# Side-chain substitutions in a minibinder against a MarR family regulator

The target is a winged helix-turn-helix transcriptional regulator of the MarR family, from Bacteroidota. Its binding site is mostly helical, bringing together hydrophobic side chains from both ends of the chain with a scattering of polar and charged groups.

The target sequence, which may represent a single domain, is: MDPLDLTHTQFVLLCALAWLSRESDRVTQVDIANQGNADRMMVSKVLRTLEEKKFITRHEHPTDTRAKTIKLTPDGEMVLQKAIICVETVDLDFFNKLGTDLTTFNSTMAALIEQNTKEI

The starting design is a 73-residue minibinder: MREELIKVLRELGKEAEEALKKNGSPFSFIASTISKLLQLALILSGDDEEILKEIYNAAKPELARIRYWRSKQ

Folding the sequences together gives this model.
Amino acid sequence: MDPLDLTHTQFVLLCALAWLSRESDRVTQVDIANQGNADRMMVSKVLRTLEEKKFITRHEHPTDTRAKTIKLTPDGEMVLQKAIICVETVDLDFFNKLGTDLTTFNSTMAALIEQNTKEI
Amino acid sequence: MREELIKVLRELGKEAEEALKKNGSPFSFIASTISKLLQLALILSGDDEEILKEIYNAAKPELARIRYWRSKQ
Repeated sequence: MDPLDLTHTQFVLLCALAWLSRESDRVTQVDIANQGNADRMMVSKVLRTLEEKKFITRHEHPTDTRAKTIKLTPDGEMVLQKAIICVETVDLDFFNKLGTDLTTFNSTMAALIEQNTKEI
Repeated sequence: MREELIKVLRELGKEAEEALKKNGSPFSFIASTISKLLQLALILSGDDEEILKEIYNAAKPELARIRYWRSKQ
């Protein structure tokens, strides 16, 4: 649930773009789809919506004229940051209801995972 | 689907635990907790494709979020 009217897919793709952009200035739609584990046709539609909202820009790829590079705008960075804070706040409120039991909850799950790890 | 999910969950667990070691914040601990919840769901899924799909759809935004958070640290 995003306070800025972002869908889950929009959120995932913005996160993917932000993360990939730390290592490359030539992030493509295919790169984003792969990072987000999303269908390429859906990614194309969502990126068009994000461009209409001015959260991303598309540019000609320097070496492949059929590809476009995608960049996060300052507004896109702002809305992503606000969305992440919102998610973290909701998560914190949810898990804090366990109070001191939260630590035990985590460690008990860790024990179960460890005893069943050959399935992971 | 199962192999892709295992890869995503392994990476999520790695990212969450590294964040917790570097920054012991409540948000890192919550990320660790969510990672464990998803790992348990996979273990209990019985390889039901609909359950695997649900776990995958939950894991993707979590991995994307923690990677973004760590890129800002």

The binder's second helix lies along the target's C-terminal region, including Phe95, Asn106, Met109 and Ile113. Its third helix faces target residues such as Phe11, Trp19 and Ile84. None of these binders has been made or assayed, so every structure and outcome is computed rather than measured. Each step mutates the working design, meaning the best one so far, and is judged against it.

## Step 1: Ile43Val

Ile43Val, in the second helix, leaves predicted binding essentially unchanged. Isoleucine rests against the target's Ile113, Asn116 and Ile120, whereas the shorter valine meets Thr117. Elsewhere, the salt bridge from binder Arg65 to target Glu88 disappears. A smaller hydrophobic residue seems tolerable here, but isoleucine stays.

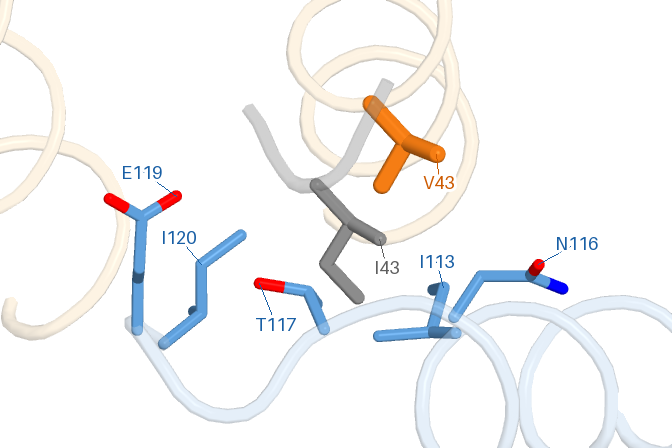
Ile43Val, with the old side chain in gray, the new one in orange, and target residues including Ile113, Asn116, Thr117 and Ile120 in blue. Dashes in these pictures mark polar contacts in a single prediction; the text goes by what most predictions agree on, which may be fewer bonds.

## Step 2: Arg10Leu

Arg10Leu, in the first helix, is expected neither to help nor to hurt. Arginine only grazes target Ile120, and leucine finds no lasting partner. Binder Trp69 and Arg70 pick up contacts with target Glu88 and Trp19, respectively, without net benefit, and the mutation is set aside.

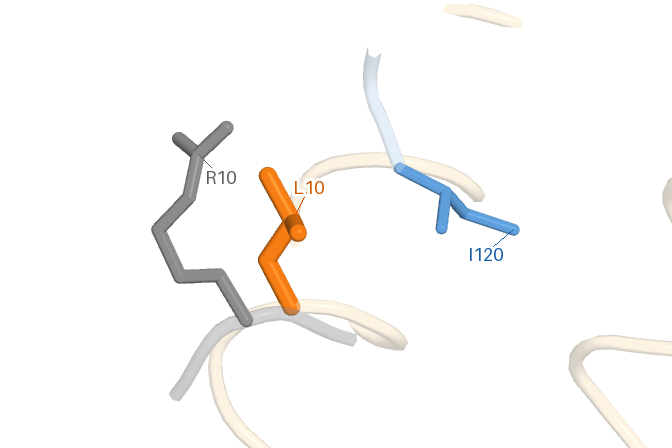
Arg10Leu, shown with target Ile120.

## Step 3: Gln39Glu

With Gln39Glu in the second helix, the design comes out about level in the prediction. Glutamate keeps glutamine's contact with target Ile113 but lets go of Ile120. Binder Tyr68 gains a hydrogen bond to target Gln81, while binder Ser71 loses its backbone bond to target Arg22. These shifts may offset one another, and glutamine is retained.

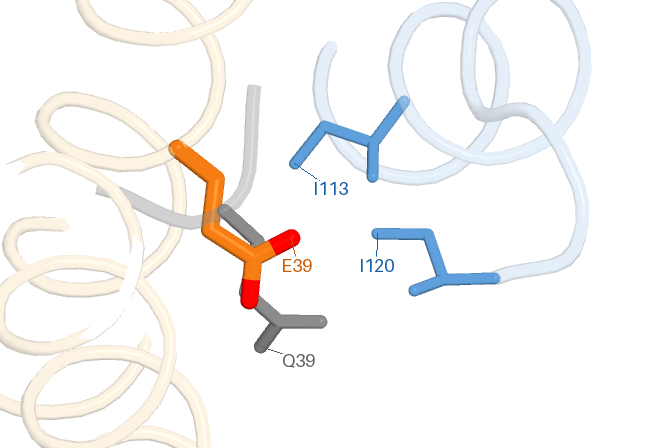
Gln39Glu, shown with target Ile113 and Ile120.

## Step 4: Phe29His and Arg67Ile

The variant combining Phe29His in the second helix with Arg67Ile in the third is predicted to bind more weakly. Phenylalanine covers the target's Leu102, Thr103 and Asn106, but the more polar histidine reaches only Leu102. Isoleucine, like arginine, touches target Trp19. Hydrogen bonds to target Asn106 and Asn37 also vanish. Poorer packing at binder position 29 is a plausible cause, though neither mutation is isolated, and both are dropped.

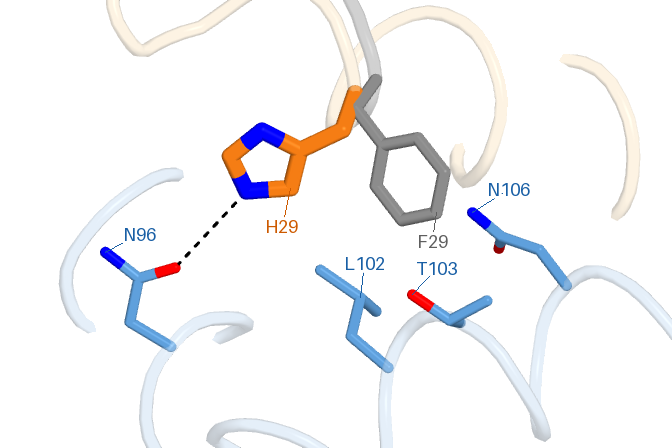
Phe29His among target Asn96, Leu102, Thr103 and Asn106.

## Step 5: Ile34Val and Gln39Pro

Predicted binding is about the same after Ile34Val and Gln39Pro, both in the second helix. Valine still meets target Phe95, and proline, despite its tendency to disturb helices, preserves the contacts with target Ile113 and Ile120. Binder Ser32 and Lys36 lose their hydrogen bonds to target Asn106, which suggests that those bonds are dispensable. The working design stays as it is.

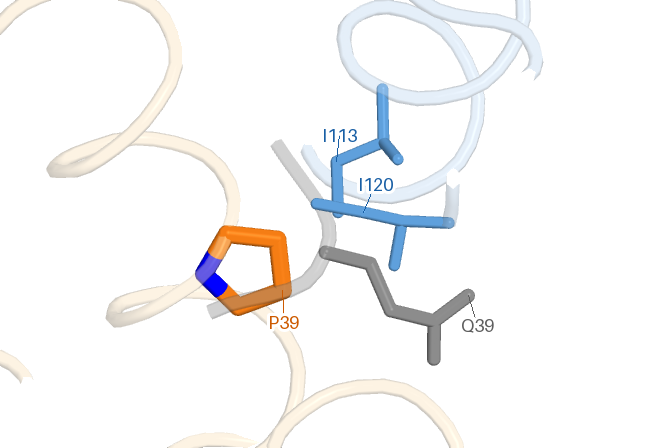
Gln39Pro beside target Ile113 and Ile120.

## Step 6: Lys36Glu and Leu37Gln

Lys36Glu and Leu37Gln, neighbours in the second helix, are together expected to hurt. Lysine hydrogen-bonds to target Asn106 and stretches across Met109, Ala110 and Ile113, while leucine sits among target Phe95, Phe105 and Met109. The variant cannot be placed reliably on the target, so its contacts are unknown. Reversing a charge while making a hydrophobic position polar probably suits this surface poorly, and the pair is rejected.

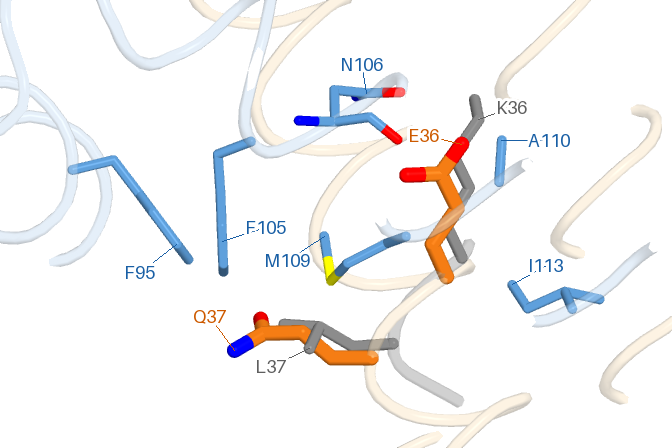
Lys36Glu and Leu37Gln, with target residues including Phe95, Phe105, Asn106 and Met109.

## Step 7: Tyr68Lys

Tyr68Lys, in the third helix, comes out behind in the prediction. Lysine retains tyrosine's contacts with the target's Ala18, Leu80 and Ile84, adding Cys15 and a salt bridge to Glu77. However, binder Arg65 and Ser71 lose polar links to target Glu88 and Arg22. A flexible, charged chain may fill this largely nonpolar patch less well than a ring, even with an ion pair gained. Tyrosine remains.

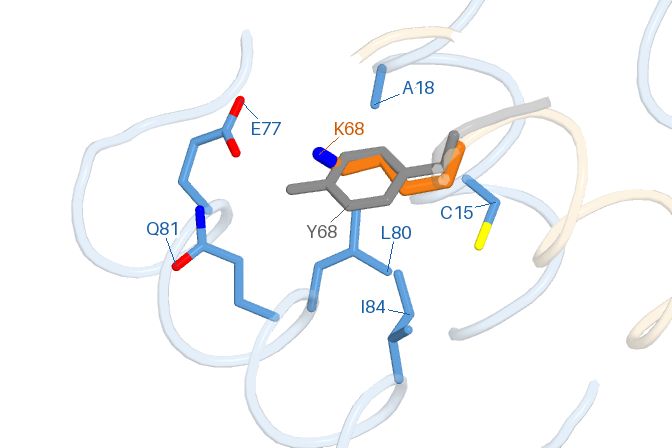
Tyr68Lys, with target residues including Ala18, Glu77, Leu80 and Ile84.

## Step 8: Ser32Glu and Arg67Phe

Pairing Ser32Glu in the second helix with Arg67Phe in the third greatly reduces predicted binding. In the working design, serine hydrogen-bonds to target Asn106 and arginine leans on target Trp19. No dependable arrangement emerges for the variant. Glutamate might crowd a space suited to serine, or phenylalanine might fit badly beside the tryptophan, but the effects cannot be separated. Neither is kept.

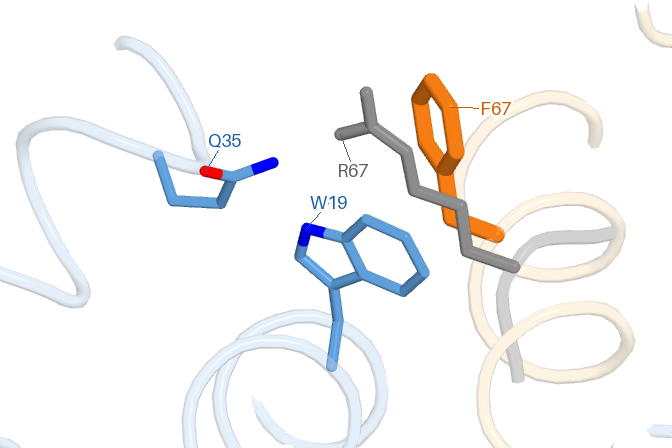
Arg67Phe, shown with target Trp19 and Gln35.

## Step 9: Ile30Val and Leu40Arg

With Ile30Val and Leu40Arg in the second helix, the binder is predicted to bind far more weakly. Isoleucine originally contacts the target's Asp91, Leu92 and Phe95, and leucine its Met109, Leu112 and Ile113. The new complex is too uncertain to interpret. Placing a charge in leucine's hydrophobic surroundings is the likelier problem, although trimming the isoleucine may contribute. Both mutations are discarded.

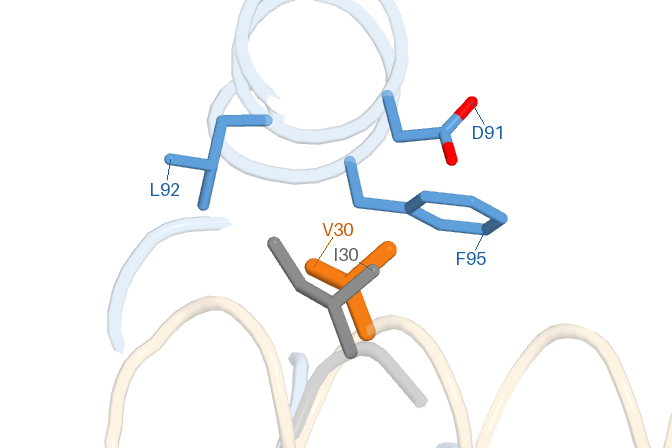
Ile30Val near target Asp91, Leu92 and Phe95.

## Step 10: Phe27Met and Tyr68Pro

Phe27Met in the second helix and Tyr68Pro in the third come out far behind in the prediction. They replace aromatic rings that lie, respectively, against target Glu88 and Leu92 and against target Ala18, Leu80 and Ile84. The variant has no well-defined placement and is not adopted. Proline lacks the backbone hydrogen a helix relies on and may distort the third helix, though methionine could share the blame.

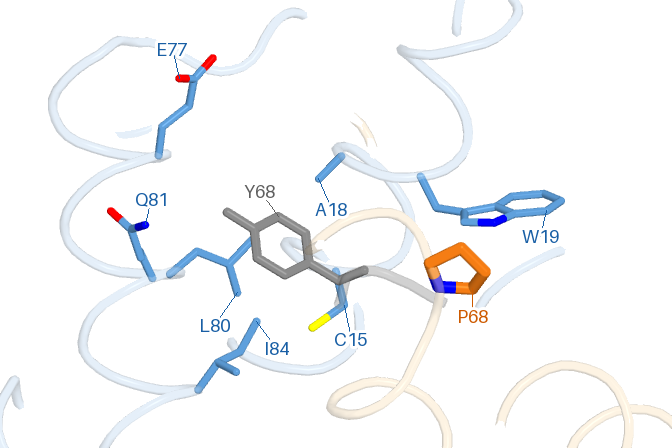
Tyr68Pro, with the variant superimposed on the earlier design's pose, near target Ala18, Trp19, Leu80 and Ile84.

## Step 11: Pro26Glu

Pro26Glu, early in the second helix, is expected to help. Proline only brushes target Leu92, whereas glutamate settles against it. The longer side chain may offer its methylene groups for packing, and a negative charge generally suits the beginning of a helix. Glu26 enters the working design.

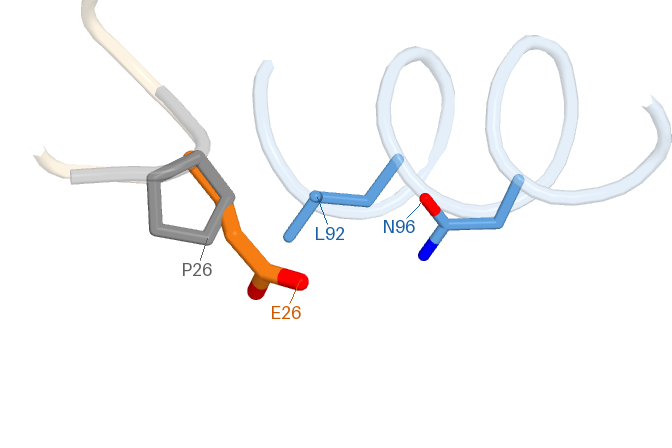
Pro26Glu, shown with target Leu92 and Asn96.

## Step 12: Phe29Ile and Pro61Phe

Introducing Phe29Ile in the second helix and Pro61Phe in the third improves predicted binding. Isoleucine keeps contact with target Leu102 and Asn106, giving up Thr103. Where proline touches the target's His8, Phe11 and Val12, phenylalanine also reaches Met1 and Val87. Broader packing and removal of a helical proline could explain the gain, although neither mutation is tested alone. Both are carried forward.

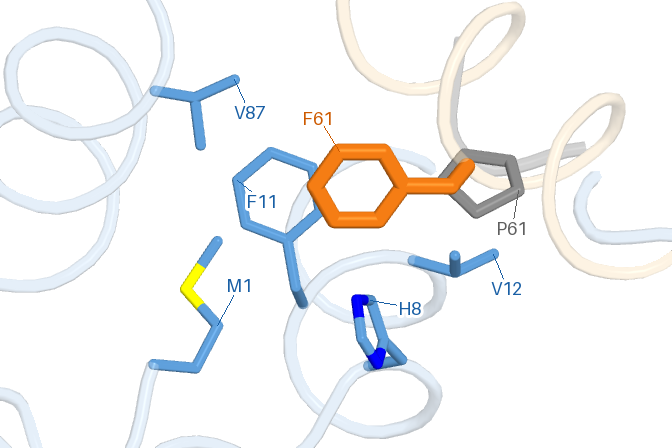
Pro61Phe among target Met1, His8, Phe11, Val12 and Val87.

## Step 13: Arg67Leu

Arg67Leu, in the third helix, is expected to hurt. Both side chains lie against target Trp19, and the contact that disappears is elsewhere, between binder Arg10 and target Ile120. The local contacts do not explain the result. The working design keeps arginine.

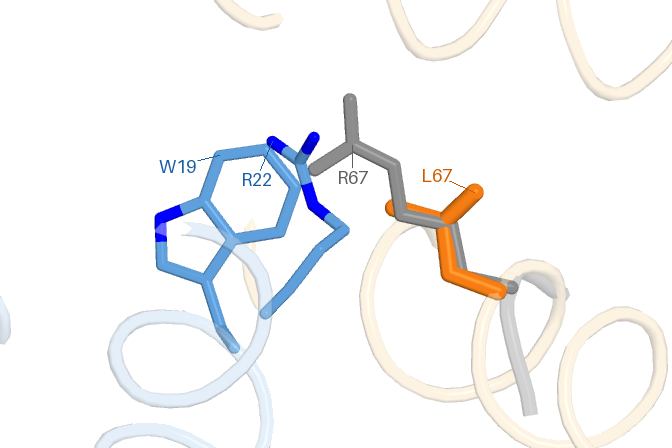
Arg67Leu, with the old binder superimposed on the new pose, beside target Trp19 and Arg22.

## Step 14: Ile34Val and Leu42Ile

After Ile34Val and Leu42Ile in the second helix, predicted binding is sharply reduced. Valine maintains the contact with target Phe95, but the new isoleucine loses leucine's hold on target Ile120. Binder Arg2, Ile6 and Arg10 also disengage from the target's tail at Glu119 and Ile120. Since Ile34Val is tolerated in step 5, suspicion falls on Leu42Ile, though the backgrounds differ. The pair is left out.

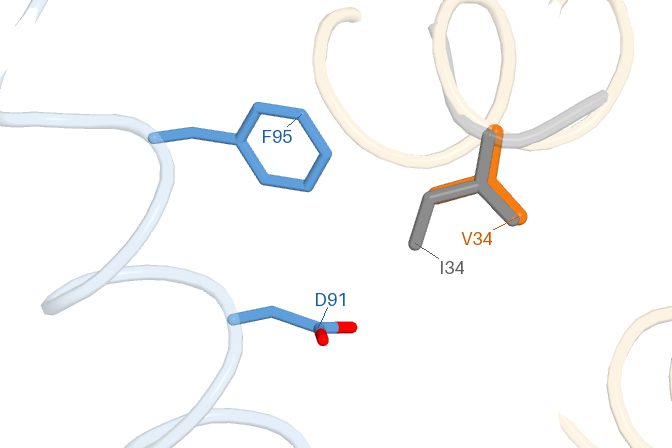
Ile34Val near target Asp91 and Phe95.

## Step 15: Ile43Glu

The second-helix variant Ile43Glu is predicted to bind more weakly. In the working design, isoleucine touches the target's Ile113, Asn116 and Thr117. Glutamate keeps Asn116 and hydrogen-bonds to Thr117 but leaves Ile113, and binder Lys72 loses a salt bridge with target Glu77. Valine gives up the same Ile113 contact without penalty in step 1, so the charge itself may be the difficulty. Isoleucine is retained.

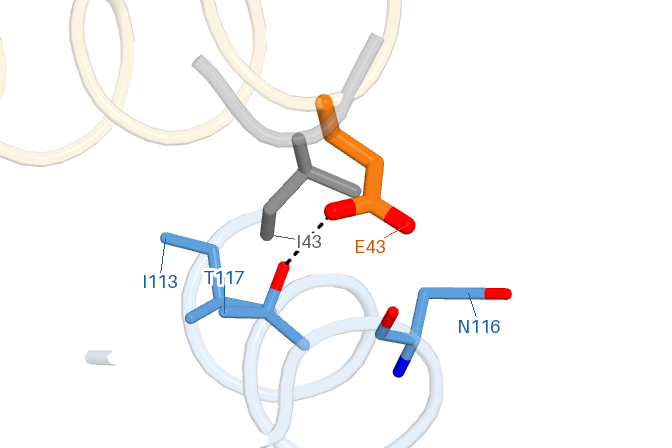
Ile43Glu beside target Ile113, Asn116 and Thr117.

## Step 16: Asn57Lys and Arg67Leu

Asn57Lys and Arg67Leu, both in the third helix, together come out ahead in the prediction. Asparagine has no consistent partner, while the longer lysine reaches target His8. Leucine takes arginine's place against target Trp19, which binder Arg70 now touches too, and binder Leu37 regains contact with target Phe105. Because Arg67Leu alone falls behind on the same working design, the gain appears to come from Asn57Lys, at least alongside leucine. Both are adopted.

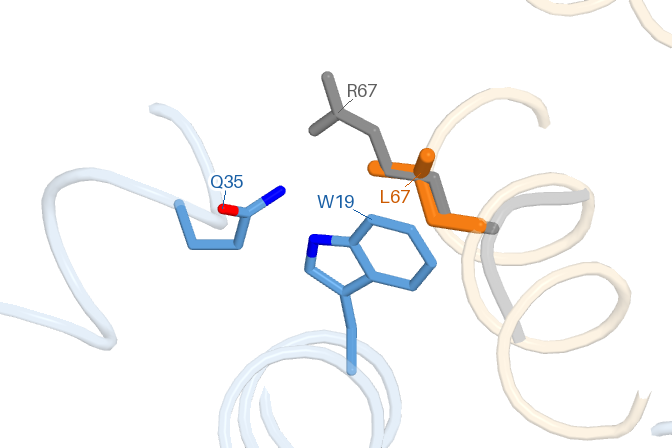
Arg67Leu, shown with target Trp19 and Gln35.

## Step 17: Glu15His

With Glu15His in the first helix, the design is predicted to bind more tightly. Glutamate makes no persistent contact, but histidine rests against target Trp19, while binder Arg70 withdraws from it. The imidazole ring may be a better partner for that broad aromatic surface. His15 joins the working design.

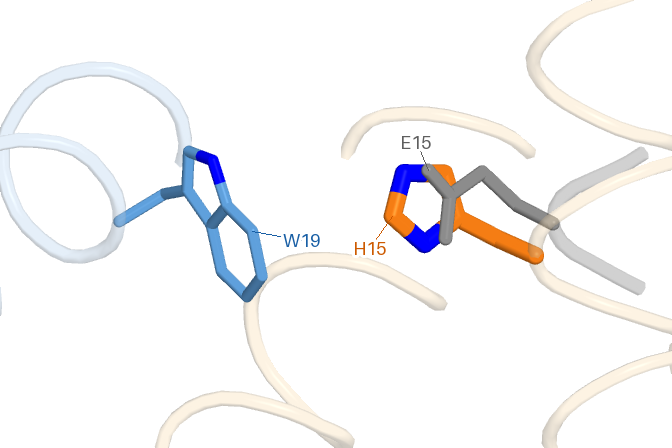
Glu15His beside target Trp19.

## Step 18: Ile29Ala

Ile29Ala, in the second helix, reduces predicted binding. Isoleucine fits against target Leu102 and Asn106, which alanine scarcely reaches. The position seems to need hydrophobic bulk, a reading consistent with the phenylalanine and histidine seen there earlier. Isoleucine stays.

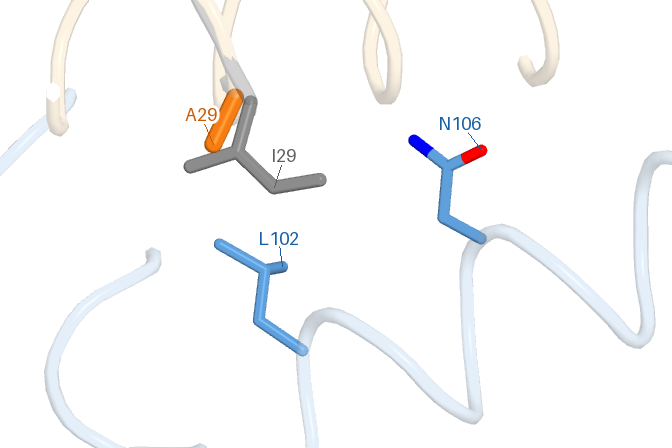
Ile29Ala, shown with target Leu102 and Asn106.

## Step 19: Ile34Leu and Ser71Thr

Ile34Leu in the second helix and Ser71Thr in the third make little difference to predicted binding. Leucine preserves the contact with target Phe95. Threonine, like serine, touches target Trp19 and Arg22, but lacks the backbone hydrogen bond to the latter. These conservative exchanges appear tolerable together, and neither is taken up.

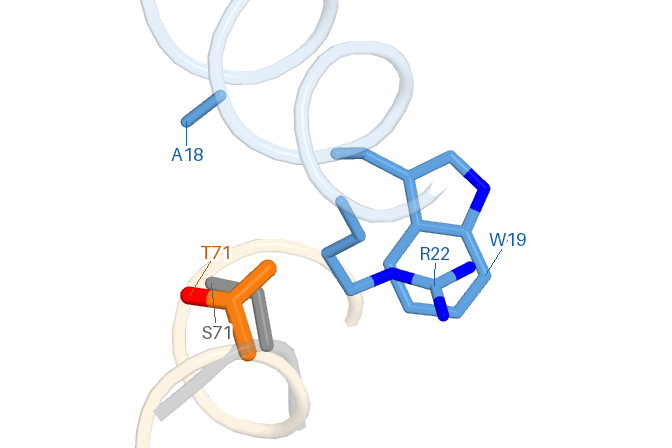
Ser71Thr near target Ala18, Trp19 and Arg22.

## The final design

The best design is the one reached in step 17. It carries Glu15His, Pro26Glu, Phe29Ile, Asn57Lys, Pro61Phe and Arg67Leu, and comes out far ahead of the start in the prediction, with a confidently modelled interface.

Its sequence is: MREELIKVLRELGKHAEEALKKNGSEFSIIASTISKLLQLALILSGDDEEILKEIYKAAKFELARILYWRSKQ

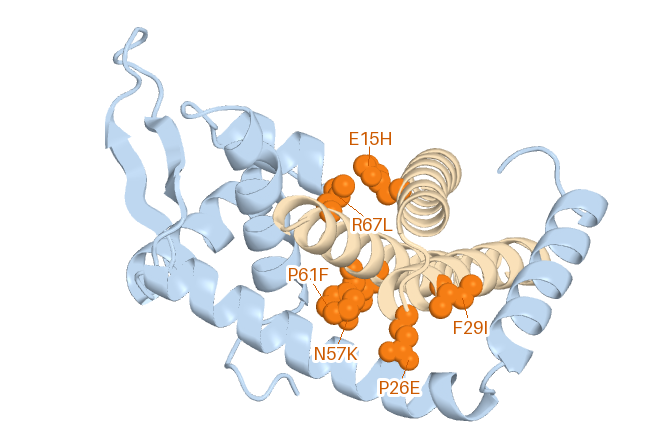
The whole final complex, with the target in pale blue, the binder in pale orange and side chains that differ from the start as orange spheres.

## What this target wants from a binder

The predictions favor a hydrophobic face along the binder's second helix. Ile29, Ile30, Ile34, Leu37, Leu40 and Ile43 cover the target surface running through Leu92, Phe95, Leu102, Met109 and Ile113. Binder position 29 appears to need bulk, while position 43 accepts a smaller aliphatic residue. Among these, binder Ser32, Thr33 and Lys36 supply hydrogen bonds to target Asn106, though not all seem essential.

On the third helix, the favored design sets aromatic Phe61 against target His8, Phe11 and Val87, and Tyr68 against target Ala18, Leu80 and Ile84. Long basic side chains complete this face: binder Lys57 reaches target His8, and binder Arg65 and Lys72 pair with target Asp91 and Glu77. At the margins, the predictions reward binder His15 beside target Trp19 and binder Glu26 beside target Leu92. They also appear to favor holding the target's tail through binder Leu42 and the first helix.

The predictions argue against charge at binder position 43, lysine in place of Tyr68, and alanine at position 29. Less certainly, since the evidence comes from paired mutations, they discourage polar or charged residues at binder positions 37 and 40 and proline at 68. A hydrophobic replacement for binder Arg67 shows no benefit of its own. Overall, they favor extending packing at the edges while preserving the nonpolar centre, where a new salt bridge or hydrogen bond does not make up for a well-fitted hydrophobic side chain.